# Side-chain chemistry at an antibody interface with a cold shock protein

A methionine, flexible and hydrophobic, lies in a loop of the target, a CspA-family cold shock protein from Mucilaginibacter. The starting antibody Fv gathers its heavy-chain loops around this residue, while its light chain meets a stretch of serines and tyrosines. All structures and binding effects here are computed and would need confirming by experiment.

Target: MATSQNQKAYVTDMERDLTFFGSVKSLTEHNGILTICMSEAAVYEYSSSNYLYQEVEISFSRPKSVIHIEEA

Starting design: VH: QVQLVQSGAEVKKPGASVKVSCKASGYTSTSRYMNWVRQAPRQGLEWMGMINLYSGNTRYAQKFKDRVTMTRDTSTSTVYMELSSLRSEDTAVYYCARLEFLPRGGPAFAYWGQGTLVTVSS VL: DIVMTQTPLSLSVTPGQPASISCRSSESLVNFDGRNNLYWYLHKPGQPPQLLIYLASNRYSGVPDRFSGSGSGTDFTLKISRVEAEDVGVYYCMQTKEYPHTFGGGTKVEIK

Structure prediction before any mutation:
Amino acid sequence: MATSQNQKAYVTDMERDLTFFGSVKSLTEHNGILTICMSEAAVYEYSSSNYLYQEVEISFSRPKSVIHIEEA
Amino acid sequence: QVQLVQSGAEVKKPGASVKVSCKASGYTSTSRYMNWVRQAPRQGLEWMGMINLYSGNTRYAQKFKDRVTMTRDTSTSTVYMELSSLRSEDTAVYYCARLEFLPRGGPAFAYWGQGTLVTVSS
Amino acid sequence: DIVMTQTPLSLSVTPGQPASISCRSSESLVNFDGRNNLYWYLHKPGQPPQLLIYLASNRYSGVPDRFSGSGSGTDFTLKISRVEAEDVGVYYCMQTKEYPHTFGGGTKVEIK
């Protein structure tokens, strides 16, 4: 799974029911864990599309099995 | 493709409970959010709630909040919806429906069970 | 709750003729990213509902191109350019902008 850096994408954490929509600054994988850094990410509840807030910068690491990525 | 198979029809008296199962087989989607929708006779579709199969977390429509419980058994790929304190107006066909990721898509109910008729009569 | 209002309640259509179904929402369905959280389903007798259109205008896989969706904000339309016998059933719009998700009251389409 490879998303171009600085590409806008929808990154969904299916376990937390959150989608992050913004620019992917980096995306790396180690031992089944994705580490994702994004800028200017709108955050919304995936299952309802309810908007929550925006992050200027965000970084998180999550199991690859709960992450779905769609480039915008 | 994903198939959703529900338990059989039920006849209940007012005040009883019913527990409907929905078993998933096959696999084509990474989104494991199961929704329940019902349709009373001569009525439209009504969303009841959902369960996130990754976390077990639930969300219920306010109308059903005190009477509905949704649970999962991940080892058998089965979801259960239990509705208690049944009334005659709960007579309906109950559907399970599962989200799928679609291109640029939100929570679309792409896969539906065959439906379970629950009849509540005295 | 977002109220979804469909018109007409029923249509009786000569085979091969067009049909148009309106869906109006009590609140805007526009999402933060400019897309509309509006879906169309067909419920044929003896079958579970099936997805036709997602995000107001996108046809789901396998749906014939005689079906099209349009609209934005609070006003949405499903059109069938030439109604066929297999199109008989009740059509529902649904919003997913917020919980609870809500459906329109349905529009029954039948052949005369």

Numbering runs sequentially along each chain, not by an antibody scheme. Binder residues are labelled heavy or light; all others belong to the target.

1. Heavy P107R replaces a CDR-H3 proline that rests against Ser47. Its predicted effect is essentially to leave binding as it was, and the starting design stays. The arginine hydrogen-bonds to Ser49 and the Tyr46 backbone, but the cost of ordering a long side chain may cancel the gain.

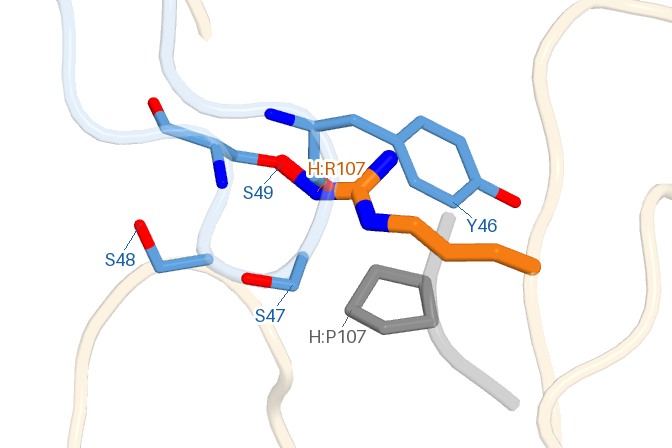
Heavy P107R beside target residues Tyr46 to Ser49, with the old side chain gray, the new one orange and the target's residues blue. These views use one predicted model apiece and draw its polar contacts as dashes; some don't hold up in repeat predictions, and the text doesn't count them.

2. Heavy T30Y/F101W with light N37F alters a threonine touching Met14, a phenylalanine set against Thr12, Met14, Tyr46 and His68, and an asparagine grazing Ser49. Under these changes, predicted affinity falls steeply, and they are dropped. No reliable pose emerges; the larger rings may crowd the interface, though none can be blamed individually.

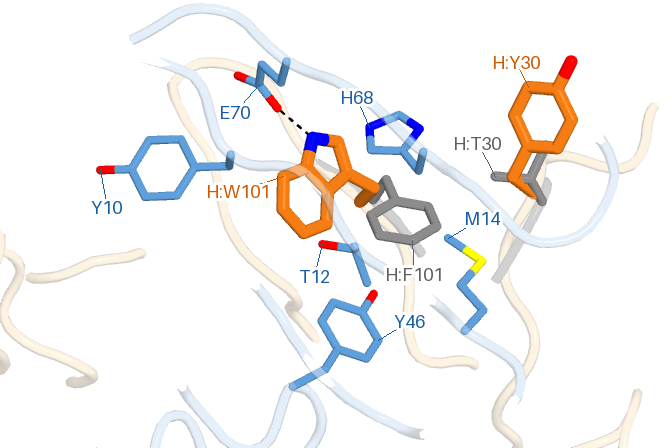
Heavy T30Y/F101W with target Thr12, Met14, Tyr46 and His68.

3. Heavy P103Y/G105Y/P107L changes two residues at the fringe of Glu70 and the proline on Ser47. The computed result is a probable severe impairment, and the set is discarded. The complex cannot be placed with confidence, perhaps because the prolines and glycine shape CDR-H3.

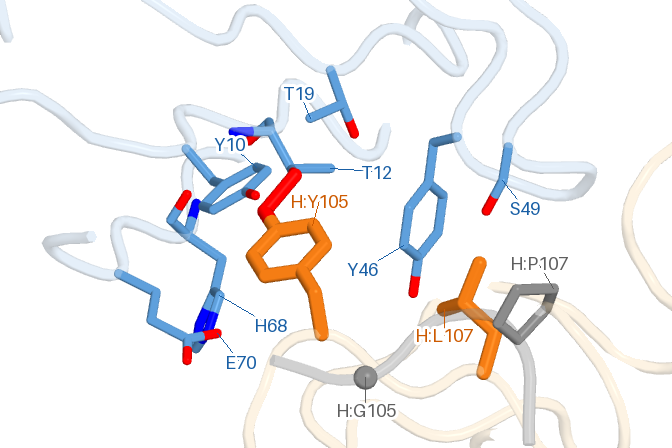
Heavy G105Y/P107L near target Tyr46, Ser49, His68 and Glu70.

4. Heavy Y54W enlarges a CDR-H2 ring lying on Met14 and Glu15. It is expected to give a looser binder than the best design so far and is not kept. Its contacts are uncertain, but the indole may be too broad for this loop.

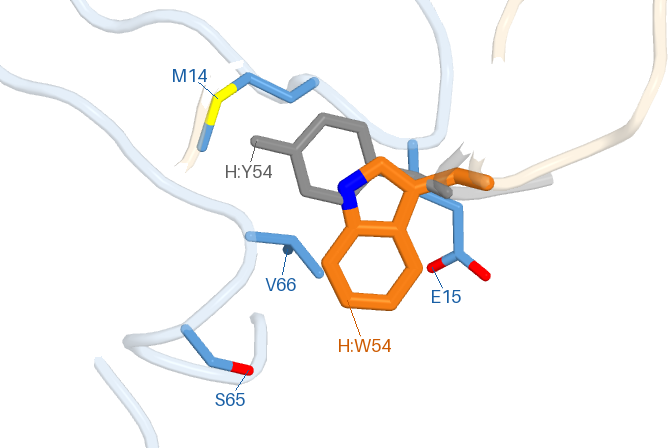
Heavy Y54W with target Met14, Glu15, Ser65 and Val66.

5. Heavy R104G removes the side chain of a CDR-H3 residue whose backbone hydrogen-bonds to Glu70. What it does, by prediction, is boost binding, and this variant becomes the best design so far. The backbone bond survives, so it needs no positive charge; glycine may let the loop turn more comfortably.

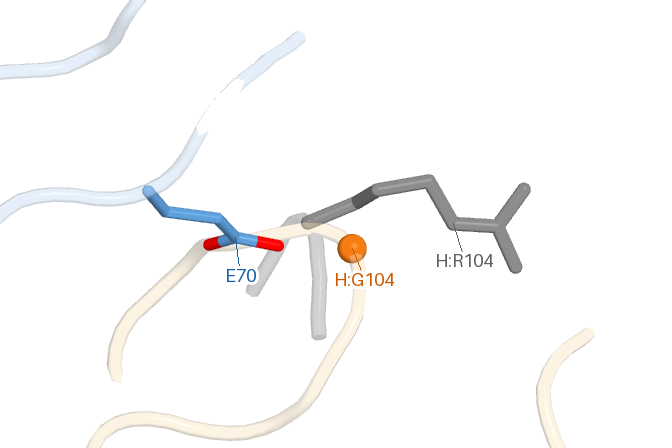
Heavy R104G beside target Glu70.

6. Heavy S31K lengthens a CDR-H1 residue that brushes Met14 and Tyr46. With lysine here, modelled affinity drops sharply, so serine stays. No dependable structure results, but a long, charged chain plausibly suits these largely nonpolar neighbours poorly.

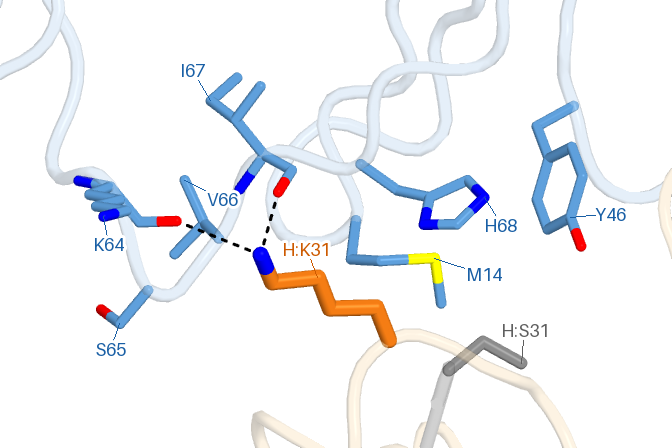
Heavy S31K with target Met14, Tyr46 and Lys64 to His68.

7. Heavy S31D/F101W with light R35Y revisits that serine and the phenylalanine on Met14 and Tyr46, and replaces an arginine lying against Tyr10. The prediction is a probable major impairment, and none is retained. The binding geometry is unresolved. Heavy F101W is shared with round 2, which makes it suspect without isolating it.

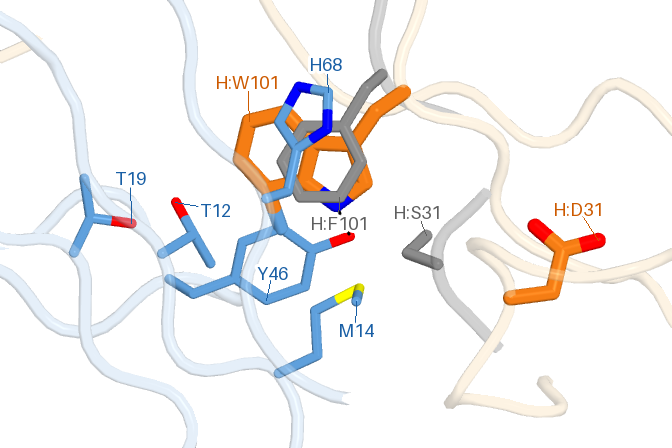
Heavy S31D/F101W with target Thr12, Met14, Tyr46 and His68.

8. Heavy R32P replaces a CDR-H1 arginine with no consistent target contact. The modelled binder is likely neither tighter nor looser, and the change is set aside. Proline reaches Met14 and heavy Tyr33 bonds to Asp17, but light Asn31 and light His101 lose hydrogen bonds to the target backbone, possibly an even trade.

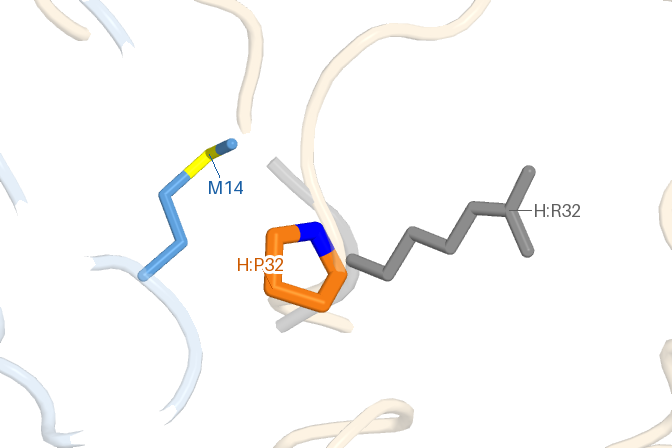
Heavy R32P beside target Met14.

9. Light N37S/T96N/Y99R changes two residues that skim Ser49 and a tyrosine that bonds to Ser47 and covers Ser48. Their computed effect is to leave binding about where it was, and they are not adopted. Light Arg99 keeps the Ser47 bond and forms a salt bridge with Glu45, while the light Asn96 backbone bonds to Ser49. Lost backbone bonds from light Asn31 and light His101 to the target may offset these gains.

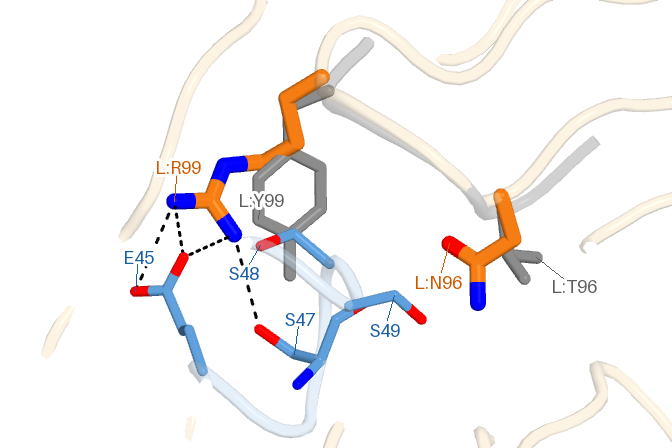
Light T96N/Y99R with target Glu45, Ser47, Ser48 and Ser49.

10. Heavy P107R returns, now alongside heavy Gly104, where the proline leans on Tyr46. Predicted affinity holds steady, and the best design so far stands. Arginine again bonds to Ser49 and the Tyr46 backbone, while light Arg35 leaves Tyr10. The new polar contacts may only just repay the cost of shedding water.

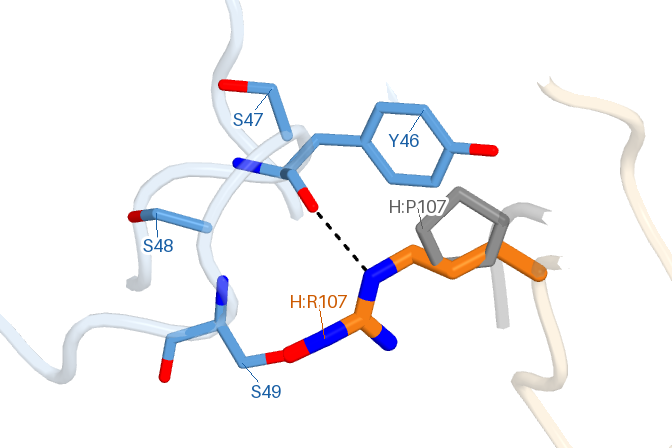
Heavy P107R with target Tyr46 to Ser49.

11. Light N31D puts a carboxylate in place of a CDR-L1 amide that bonds to the Ser49 backbone. The modelled outcome is a probable impairment, and asparagine remains. Aspartate loses the bond and only grazes Tyr44, suggesting that the position needs a hydrogen-bond donor.

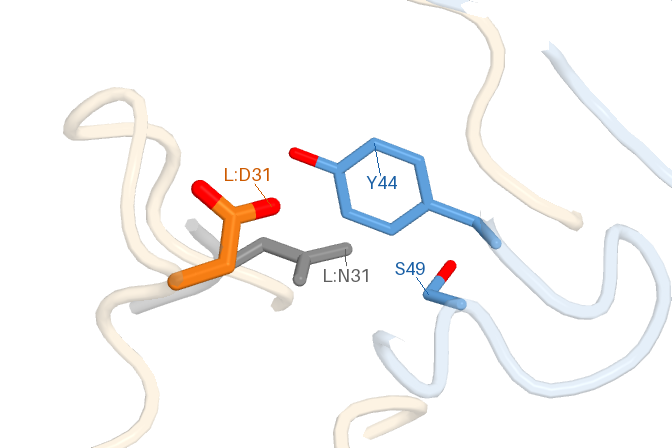
Light N31D with target Tyr44 and Ser49.

12. Heavy N52G removes a CDR-H2 side chain that hydrogen-bonds to the Met14 backbone. It is predicted to make a much looser binder and is rejected. No trustworthy pose is found; the missing amide probably helps hold the methionine loop in register.

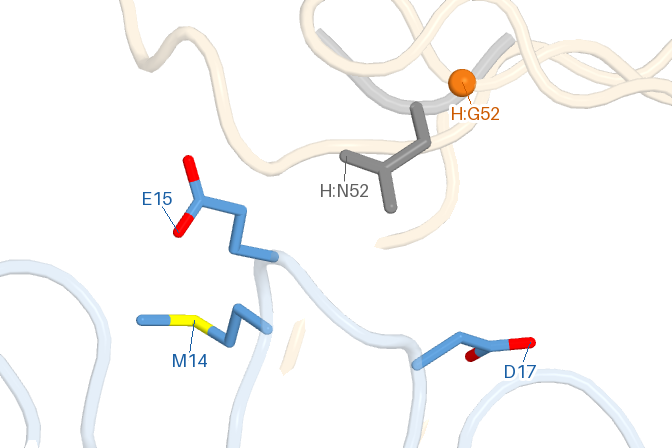
Heavy N52G with target Met14, Glu15 and Asp17.

13. Heavy P103H exchanges a CDR-H3 proline in marginal contact with Glu70. Its expected effect is to reduce binding greatly, so proline stays. The variant has no settled pose, and so slight a contact does not explain the loss. Together with round 3, it suggests a role in loop shape.

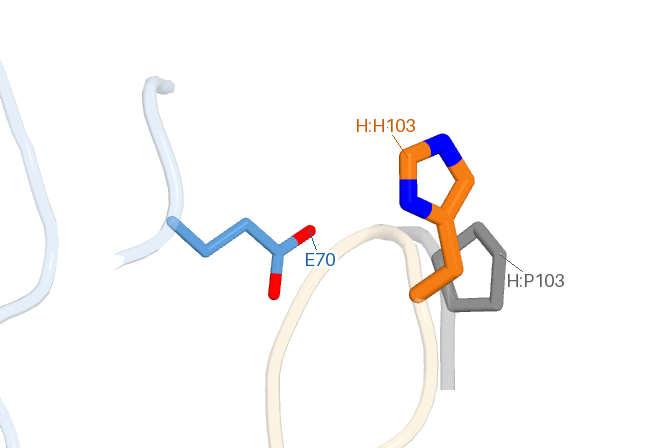
Heavy P103H beside target Glu70.

14. Light F32L substitutes a branched side chain for a CDR-L1 ring nestled among Phe21, Ala42, Tyr44 and Tyr51. Computed affinity goes far down, and the ring is retained. Leucine cannot be positioned reliably, but this aromatic patch likely needs a broad, flat partner as well as hydrophobicity.

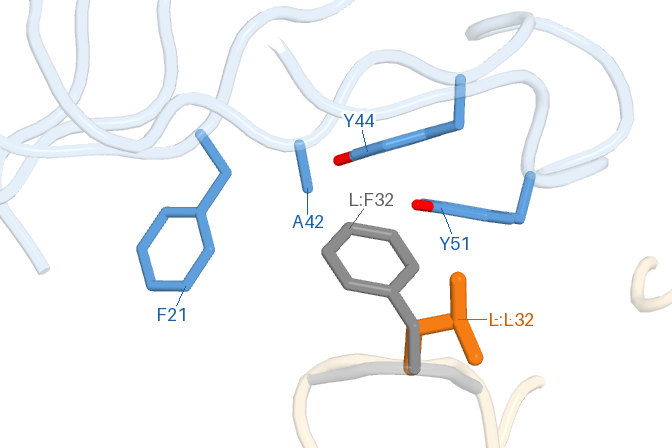
Light F32L, laid onto the earlier design's pose, with target Phe21, Ala42, Tyr44 and Tyr51.

15. Heavy G104V adds a side chain where the backbone bonds to Glu70. A probable impairment is predicted, and glycine is kept. Valine loses that bond and scarcely reaches Glu70. Since both arginine and glycine allow the bond, branching close to the backbone may obstruct the necessary conformation.

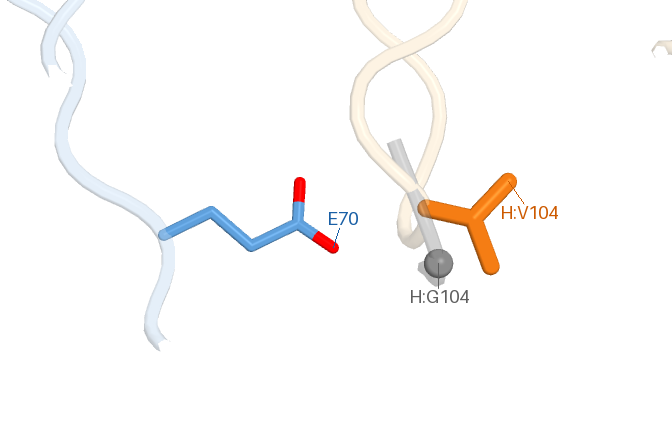
Heavy G104V beside target Glu70.

16. Heavy N52D keeps the size of the asparagine bonded to the Met14 backbone but adds a charge. The modelled binder is likely far looser than the best design so far, which stays. Its contacts are undetermined. Like glycine, aspartate lacks a side-chain donor, and nearby Glu15 and Asp17 may also repel it.

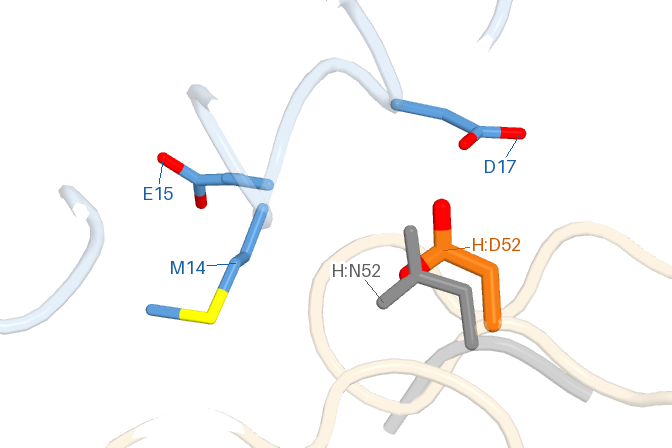
Heavy N52D, laid onto the earlier design's pose, with target Met14, Glu15 and Asp17.

17. Heavy R32P/Y33F/P107R changes the arginine without a steady contact, the proline on Tyr46, and a tyrosine that bonds to the Met14 backbone and lies against Met14, Asp17, Tyr46 and Ser47. What the combination does, by prediction, is boost binding greatly, and it is carried forward. Heavy Pro32 meets Met14, heavy Phe33 keeps the ring's packing without the hydrogen bond, and heavy Arg107 bonds to Ser49 and the Tyr46 backbone. Light Asp33 and light Arg35 release Tyr10. Heavy R32P and heavy P107R are each neutral alone, but heavy Y33F is never tested singly, so the gain could reflect easier burial of a ring without its hydroxyl, cooperation among the changes, or both.

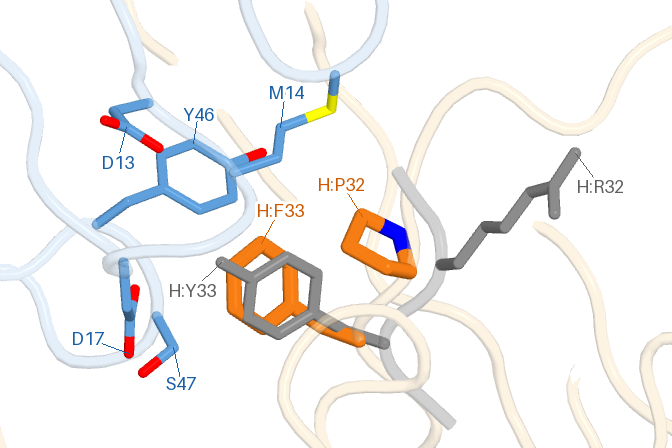
Heavy R32P/Y33F with target Met14, Asp17, Tyr46 and Ser47.

The best design overall carries heavy R32P/Y33F/R104G/P107R. It has a confidently modelled interface and is predicted to bind far better than the starting design.

Final design: VH: QVQLVQSGAEVKKPGASVKVSCKASGYTSTSPFMNWVRQAPRQGLEWMGMINLYSGNTRYAQKFKDRVTMTRDTSTSTVYMELSSLRSEDTAVYYCARLEFLPGGGRAFAYWGQGTLVTVSS VL: DIVMTQTPLSLSVTPGQPASISCRSSESLVNFDGRNNLYWYLHKPGQPPQLLIYLASNRYSGVPDRFSGSGSGTDFTLKISRVEAEDVGVYYCMQTKEYPHTFGGGTKVEIK

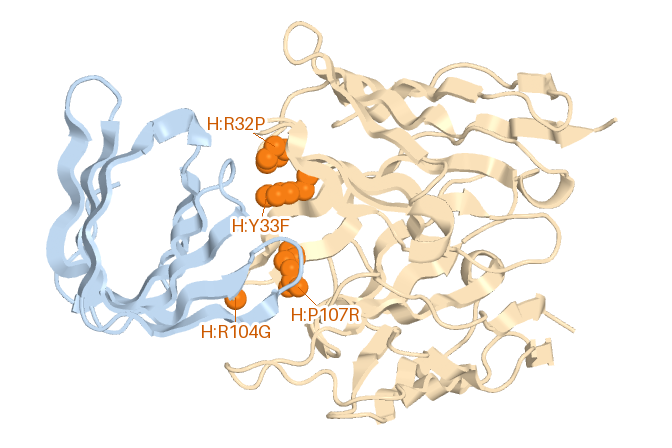
The whole final complex, with the target pale blue, the binder pale orange and side chains that differ from the start as orange spheres.

The predictions favor a largely nonpolar enclosure for Met14 and Tyr46, built from heavy Pro32, Phe33, Tyr54, Leu99 and Phe101, with another aromatic ring, light Phe32, against Ala42, Tyr44 and Tyr51. They favor neutral amides at heavy Asn52 and light Asn31 for bonding to the target backbone, and a CDR-H3 in which heavy Pro103 precedes glycines whose backbones reach Glu70. Heavy Arg107, light Tyr99 and light His101 supply hydrogen bonds along Tyr46 to Ser49, and heavy Arg59 pairs with Glu45.

They disfavor tryptophan at heavy 54, lysine at heavy 31, histidine at heavy 103, valine at heavy 104, leucine at light 32, and aspartate in place of either amide. Extra contacts do not by themselves raise predicted affinity, although changes that are neutral alone can belong to a strongly favored combination.